# Designing an antibody Fv against a DUF465 protein

How can an antibody grip a surface that is crowded with charge yet greasy in places? This site, on a DUF465 domain-containing protein from Pannonibacter, is largely helical, with arginine and lysine lying among acidic and hydrophobic side chains. All structures and binding effects here are computer predictions, not measurements.

Target sequence: MHQKLVALRVRHAILDAKIEREARRPHTDTIRLTALKKLRLRLKEQITQVEREFFRKEPRGNGMVRA

Starting Fv: VH: EVQLQQSGAELVKPGASVKLSCTASGFSVRDNEIHWVKQRPEQGLEWIGRIILQYDDIRYDPKFQGKATITADTSSNSAYLQVSSLTSEDTAVYYCARDDFVTLDFDYWGQGTSVTVSS VL: DIQMTQTTSSLSASLGDRVTISCRASQDIGKALNWYQQKPDGTVKLLIYYASNLHSGVPSRFSGSGSGTDYSLTISNLEQEDVATYFCQQTRRYPLTFGGGTKLEIK

Predicted complex (target, then binder):
């Protein structure tokens, strides 16, 4: 739960760094860059889903409000 | 179990070329980044380049462009480093390492291959 | 290119000690930094990834910290098996670059 969220955020941050270093290439083939960006989007969606589940069930010092 | 097994030590003459191999177990070289690193006795570690076979994507440090050639082969599940026009500056231990496609770590390294260039 | 500097090239300590190895990047690398252990026989293993995350199977006496340009590796309760050379590496930009290494010895 909490550890799952931390792990997902670390993976997302690592992927951000990988995308950044690939994006500094001269304009060439972007197929790999697109695949990395799609993976980053999927990780963000997973993070959002876990955040919604975590804060809906167990508010943390009222730092998050959910319906 | 993830392993990278590298080819044996090489003693070669100046001007020749050498081709080093790095065979993967427990994962496919096609689905991972394979990186090559050079270590001279007094120079520390230098990144040579990497191949991502799935995308036919090869990147080199400019210092090694034209000196090093990285290839890989799915059928043998191996990556290769060829170093050409050998000089004494090429005497080093050469490592291969895996970088998981998603992460930015070299989580598993081969044992290293010693190359000695002698006149 | 991003230069990685480990100002201490060698370090001598006693068993049970706590040691800290420093690594500095020539520009902000956003925690895209790994630590590696190279044993005297040449074997290299990943210790820490993304500045502070312990790789699987690495003893908890190893820890990493830092951000921006300044990073460190801490080994608590030093053991004989920790005799090695320690390298930092930035993975923020190509070419990937390593620090010069810090050789740890037990006195």
């Amino acid at each position: 739960m909490h550890q799952k969220l931390v792990a997902l955020r670390v993976r997302h941050a690592i992927l951000d760094a990988k995308i950044e270093r690939e994006a500094r290439r001269p304009h060439t083939d972007t197929i790999r860059l697109t695949a990395l960006k799609k993976l980053r989007l999927r990780l963000k969606e997973q993070i959002t889903q876990v955040e919604r589940e975590f804060f809906r069930k167990e508010p943390r010092g009222n730092g998050m409000v959910r319906a | 179990e993830v392993q990278l097994q590298q080819s044996g030590a090489e003693l070669v003459k100046p001007g020749a070329s050498v081709k080093l191999s790095c065979t993967a177990s427990g994962f496919s070289v096609r689905d991972n980044e394979i990186h090559w690193v050079k270590q001279r006795p007094e120079q520390g570690l230098e990144w040579i380049g990497r191949i991502i076979l799935q995308y036919d994507d090869i990147r080199y440090d400019p210092k090694f462009q034209g000196k090093a050639t990285i290839t890989a082969d799915t059928s043998s599940n191996s990556a290769y480093l060829q170093v050409s026009s050998l000089t004494s500056e090429d005497t080093a231990v050469y490592y291969c390492a895996r970088d998981d496609f998603v992460t930015l770590d070299f989580d598993y390294w081969g044992q290293g291959t010693s190359v000695t260039v002698s006149s | 290119d991003i230069q990685m500097t480990q100002t201490t090239s060698s370090l001598s300590a006693s068993l049970g000690d706590r040691v800290t190895i420093s690594c500095r990047a020539s520009q902000d690398i956003g925690k895209a930094l790994n630590w590696y252990q190279q044993k005297p026989d040449g074997t290299v293993k990943l210790l820490i990834y993304y500045a502070s995350n312990l790789h699987s199977g690495v003893p908890s006496r190893f820890s990493g910290s830092g951000s921006g340009t300044d990073y460190s590796l801490t080994i608590s309760n030093l053991e004989q098996e920790d005799v090695a050379t320690y390298f930092c590496q930035q993975t923020r930009r190509y070419p990937l670059t390593f620090g010069g290494g810090t050789k740890l010895e037990i006195k």

Residues are numbered sequentially along each chain, not by an antibody scheme. Each candidate is compared with the reference, the best design up to that point.

## Heavy-chain R59A+D100Y+T103W and light-chain R93V

Q: What's the likely effect of these mutations together?

A: Likely a large loss in binding. In the reference, heavy-chain D100 and T103 make backbone hydrogen bonds to target K18, while heavy-chain R59 and light-chain R93 rest against target R25 and R24. The candidate has no dependable pose. Bulky rings may distort CDR-H3, but no single mutation can be blamed.

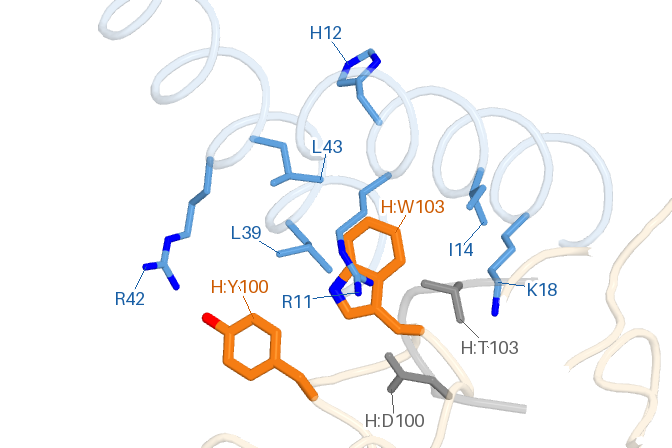
Heavy-chain T103W and D100Y near target R11, I14 and K18, with old side chains gray, new ones orange and target residues blue. These views use one predicted model apiece and draw its polar contacts as dashes; the discussion ignores those that don't recur across predictions.

## Light-chain Y94P

Q: Which direction does predicted binding move with Y94P?

A: Sharply downward. This CDR-L3 tyrosine lies against target R21 and E22 and hydrogen-bonds to both. Proline has neither its reach nor its hydroxyl and constrains the backbone, which may be why no clear binding arrangement emerges.

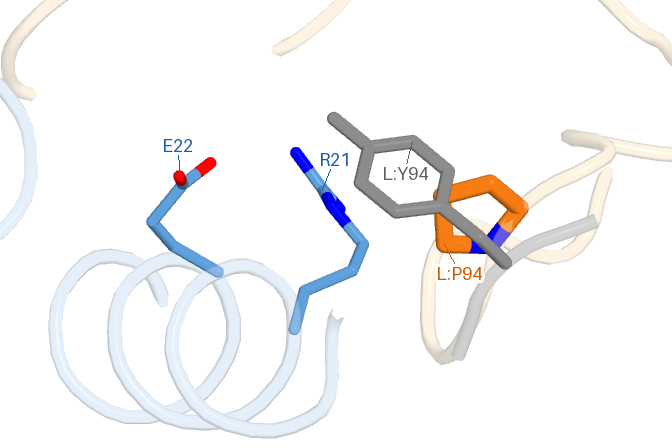
Light-chain Y94P beside target R21 and E22.

## Light-chain Y94L

Q: Is the target expected to be bound less tightly after Y94L?

A: Yes, less tightly, and the pose is again uncertain. Leucine offers hydrophobic bulk but cannot hydrogen-bond through its side chain. Together with the proline result, this suggests that target R21 and E22 prefer a ring with a polar tip.

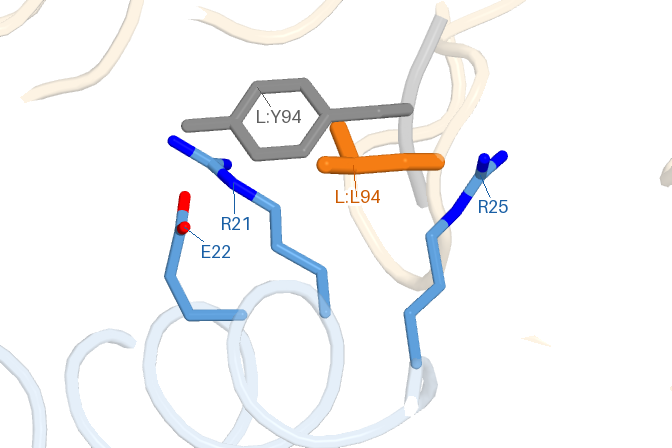
Light-chain Y94L near target R21, E22 and R25.

## Heavy-chain F101L

Q: What's the likely effect of F101L?

A: Likely no real change. In CDR-H3, F101 leans on target L36 and makes a backbone hydrogen bond to target K18. Leucine only grazes them, and hydrogen bonds from heavy-chain T103 to target K18 and light-chain Y94 to target R21 also disappear. These losses seem to cost little. F101 stays.

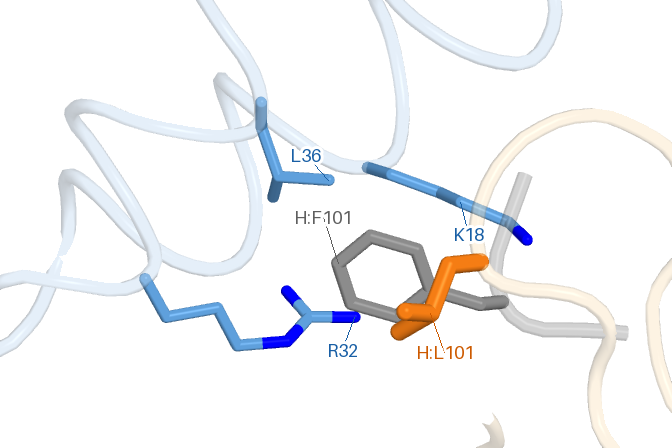
Heavy-chain F101L among target K18, R32 and L36.

## Heavy-chain D57S

Q: Which direction does predicted binding move with D57S?

A: Nowhere; it stays about flat. In CDR-H2, D57 forms a salt bridge with target R25 but sits near the like charge of target E22. Serine hydrogen-bonds to target D29 instead, while heavy-chain R59 leaves R25 and pairs with E22. The gains and losses plausibly cancel, and D57 is retained.

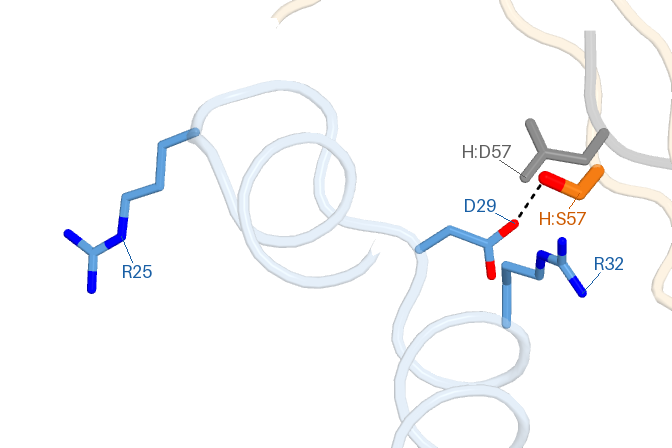
Heavy-chain D57S near target R25, D29 and R32.

## Light-chain N53D

Q: Is the target expected to be bound less tightly after N53D?

A: Yes, less tightly. N53, in CDR-L2, rests against target V10, and the candidate cannot be placed with certainty. Aspartate has nearly the same shape, so the likely cost is a charge pressed against a hydrophobic side chain.

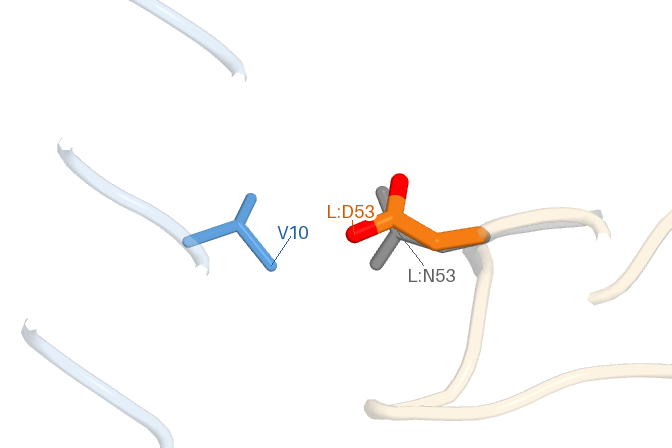
Light-chain N53D beside target V10.

## Light-chain Y49W

Q: What's the likely effect of Y49W?

A: Likely a large loss in binding. Y49 is a framework residue that lies against target I14. Tryptophan is also aromatic, but its larger ring system may not fit here. Without a trustworthy pose, crowding remains an inference.

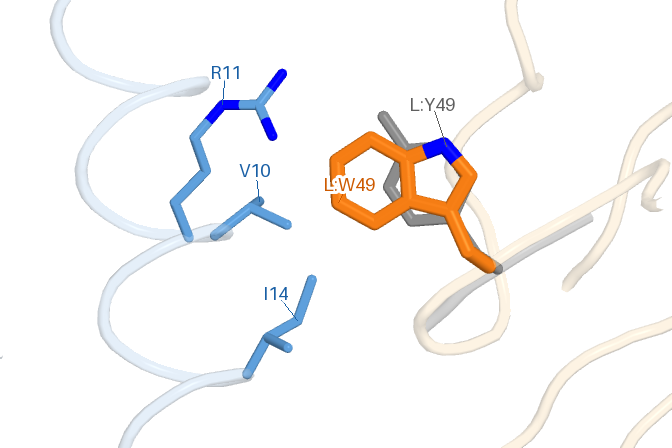
Light-chain Y49W near target V10, R11 and I14.

## Light-chain Y50K

Q: Which direction does predicted binding move with Y50K?

A: Downward. This CDR-L2 ring covers a hydrophobic patch made of target V10, A13 and I14. The lysine's contacts are unresolved, but a flexible, charged chain is probably a poor cover, especially on a target already rich in positive charge.

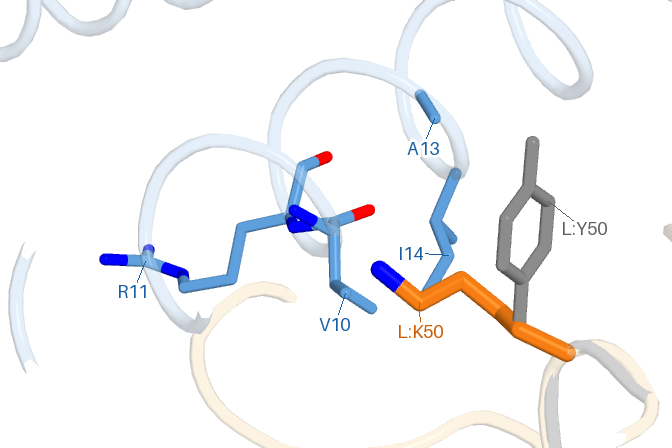
Light-chain Y50K, laid onto the reference pose, near target V10, R11, A13 and I14.

## Heavy-chain F101R

Q: Is the target expected to be bound less tightly after F101R?

A: No, about equally tightly. Arginine gives up the phenylalanine's contacts and only brushes target L15, K18 and L39. Target K18 trades its links to heavy-chain E33 and T103 for a salt bridge with heavy-chain D105. Since leucine is tolerated too, position 101 appears permissive. The reference is unchanged.

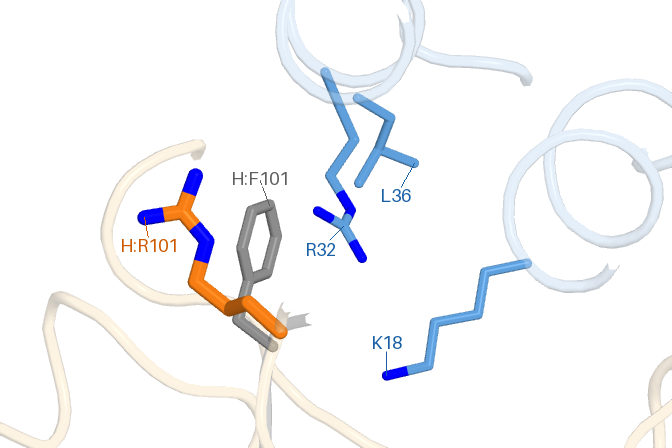
Heavy-chain F101R with target K18, R32 and L36.

## Heavy-chain R50Q+I52W+V102Q and light-chain A32W

Q: What's the likely effect of this combination?

A: Likely a loss in binding. In the reference, heavy-chain R50 pairs with target E22 and heavy-chain I52 touches target R32, while the other positions have little or no contact. Losing that salt bridge or adding tryptophan bulk could each hurt, but the candidate has no reliable pose and the effects cannot be separated.

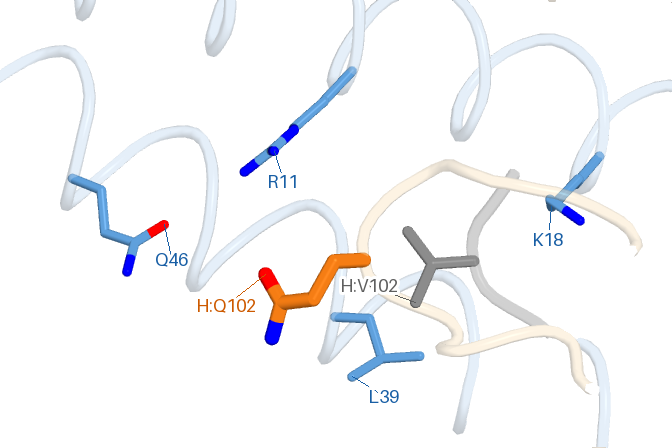
Heavy-chain V102Q near target R11, K18 and L39.

## Heavy-chain R59W

Q: Which direction does predicted binding move with R59W?

A: Upward. R59, in CDR-H2, lies against target R25, putting positive charge beside positive charge. Tryptophan keeps that contact without the repulsion and also reaches target P26. A broad ring suits both arginine and proline, which probably explains the gain.

Elsewhere, heavy-chain D105 gains salt bridges to target K18 and R21, while heavy-chain E33 and T103 lose their links to K18 and heavy-chain L104 eases off target I14. This candidate becomes the reference.

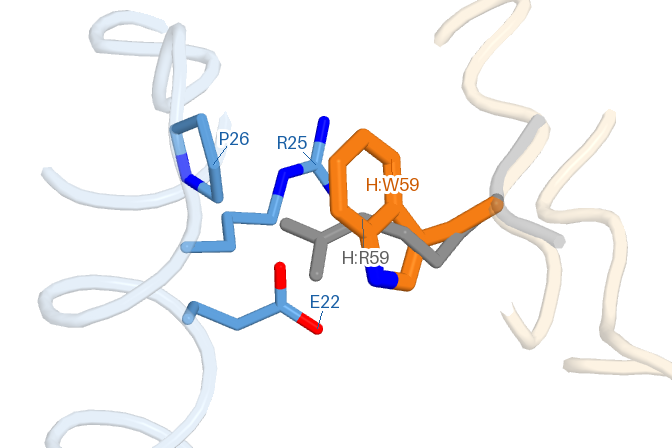
Heavy-chain R59W near target E22, R25 and P26.

## Heavy-chain I52D

Q: Is the target expected to be bound less tightly after I52D?

A: No, more tightly. Isoleucine at this CDR-H2 position merely touches target R32. Aspartate keeps the contact and adds a salt bridge, and heavy-chain D57 now pairs with R32 as well. This acidic cradle seems to outweigh a lost bridge from heavy-chain D105 to target K18 and a new closeness between the negative charges of heavy-chain E33 and target E22. I52D joins R59W in the reference.

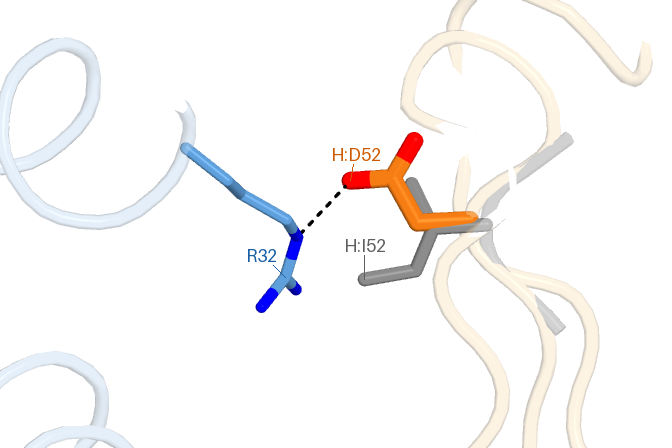
Heavy-chain I52D beside target R32.

## Heavy-chain D57S, with W59 and D52 present

Q: What's the likely effect of D57S in this setting?

A: Likely a loss in binding. D57 now bridges to both target R25 and R32, whereas serine hardly reaches either. Heavy-chain Y55 picks up target A35, apparently too little to compensate. The mutation was neutral earlier, probably because D57 was doing less and heavy-chain R59 was available to form a replacement salt bridge.

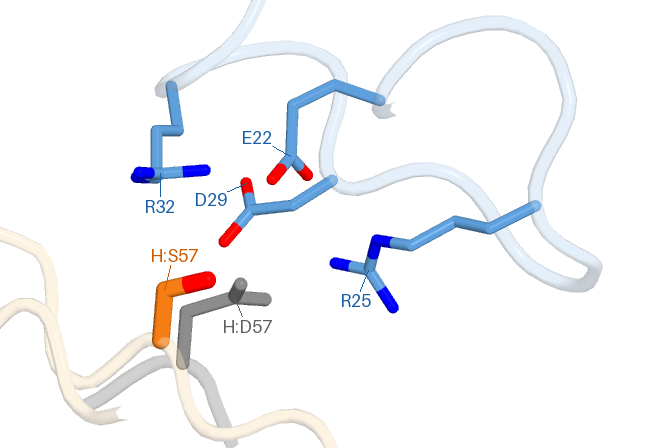
Heavy-chain D57S among target E22, R25, D29 and R32.

## Heavy-chain I58Q+L104A and light-chain R93S+Y94K

Q: Which direction does predicted binding move with these mutations?

A: Steeply downward, with no settled pose. In the reference, heavy-chain I58 and L104 only skim the target, and light-chain R93 lies against target R24. Light-chain Y94 rests on target R21 and E22 and hydrogen-bonds to E22. Earlier replacements make its loss a natural suspect, although this candidate does not isolate it.

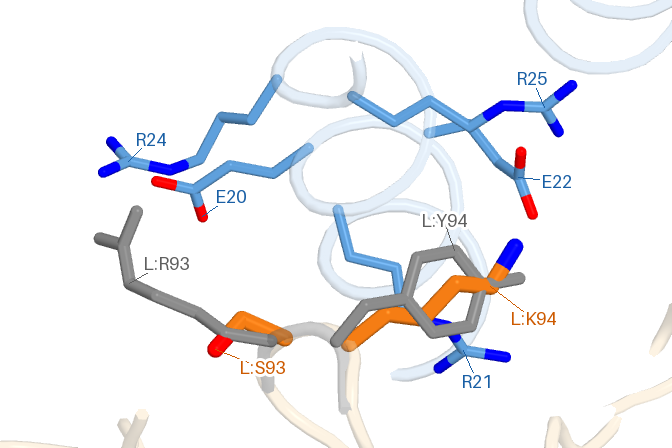
Light-chain Y94K and R93S, laid onto the reference pose, near target R21, E22, R24 and R25.

## Heavy-chain D99E+T103N+D105T and light-chain R93Y

Q: Is the target expected to be bound less tightly after this set?

A: No, more tightly. Light-chain Y93 keeps the arginine's contact with target R24 without its repelling charge. In heavy-chain CDR-H3, E99 retains the salt bridge to target K18 but drops the one to target R21. Position 103 stays marginal, and position 105 has no steady contact before or after. Heavy-chain E33 also no longer sits close to target E22.

Relief of like charges is a plausible cause, echoing R59W, but the credit belongs to the whole set. All four mutations enter the reference.

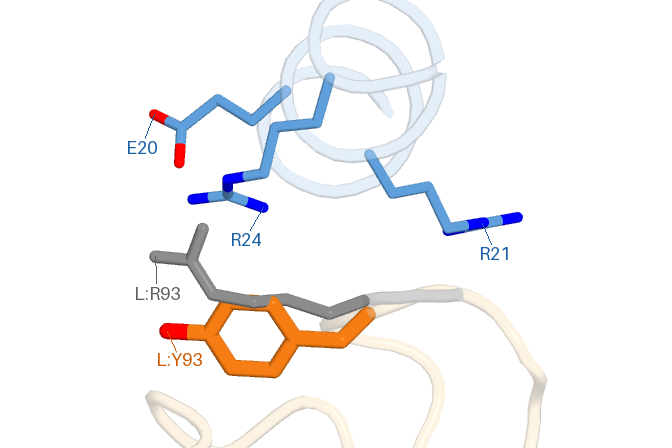
Light-chain R93Y near target E20, R21 and R24.

## Light-chain R92K

Q: What's the likely effect of R92K?

A: Likely no real change. In CDR-L3, either side chain forms a salt bridge with target E20 while sitting near the like charge of target R24. Lysine adds a backbone hydrogen bond to R24, but the unchanged charge seems to matter more. R92 stays.

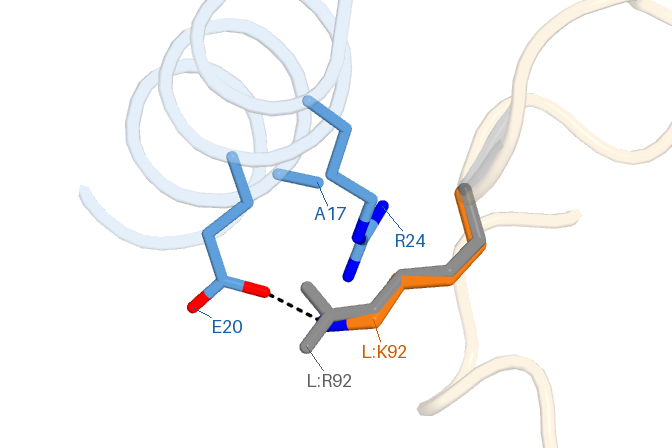
Light-chain R92K near target A17, E20 and R24.

## The resulting design

The best design carries heavy-chain I52D+R59W+D99E+T103N+D105T and light-chain R93Y. It is predicted to bind far better than the starting Fv, and its modelled interface is well defined.

Final Fv: VH: EVQLQQSGAELVKPGASVKLSCTASGFSVRDNEIHWVKQRPEQGLEWIGRIDLQYDDIWYDPKFQGKATITADTSSNSAYLQVSSLTSEDTAVYYCAREDFVNLTFDYWGQGTSVTVSS VL: DIQMTQTTSSLSASLGDRVTISCRASQDIGKALNWYQQKPDGTVKLLIYYASNLHSGVPSRFSGSGSGTDYSLTISNLEQEDVATYFCQQTRYYPLTFGGGTKLEIK

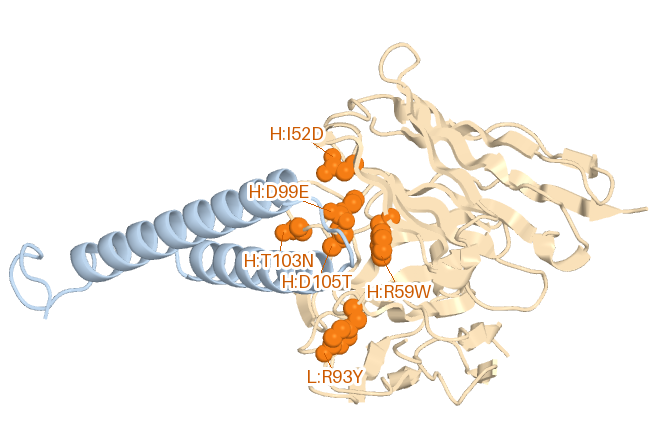
The whole final complex, with the target pale blue, the binder pale orange and side chains that differ from the start as orange spheres.

## What this target wants from a binder

The predictions favor acids facing target K18, R25 and R32: heavy-chain E33 and E99 for K18, D57 for R25, and E33, D52 and D57 around R32. Positive charge has a place where it finds an acidic partner, as heavy-chain R50 does with target E22 and light-chain R92 or K92 with target E20. Where a binder arginine simply lies against a target arginine, an aromatic ring looks preferable. Heavy-chain W59 shows this on its own, and light-chain Y93 is consistent with it.

The models also favor keeping light-chain Y94 against target R21 and E22, and light-chain Y49, Y50 and neutral N53 over the patch around target V10 and I14. Heavy-chain position 101 is more forgiving. They disfavor replacing Y94, enlarging Y49, putting charge on that hydrophobic patch, and removing heavy-chain D57 once it serves both target R25 and R32.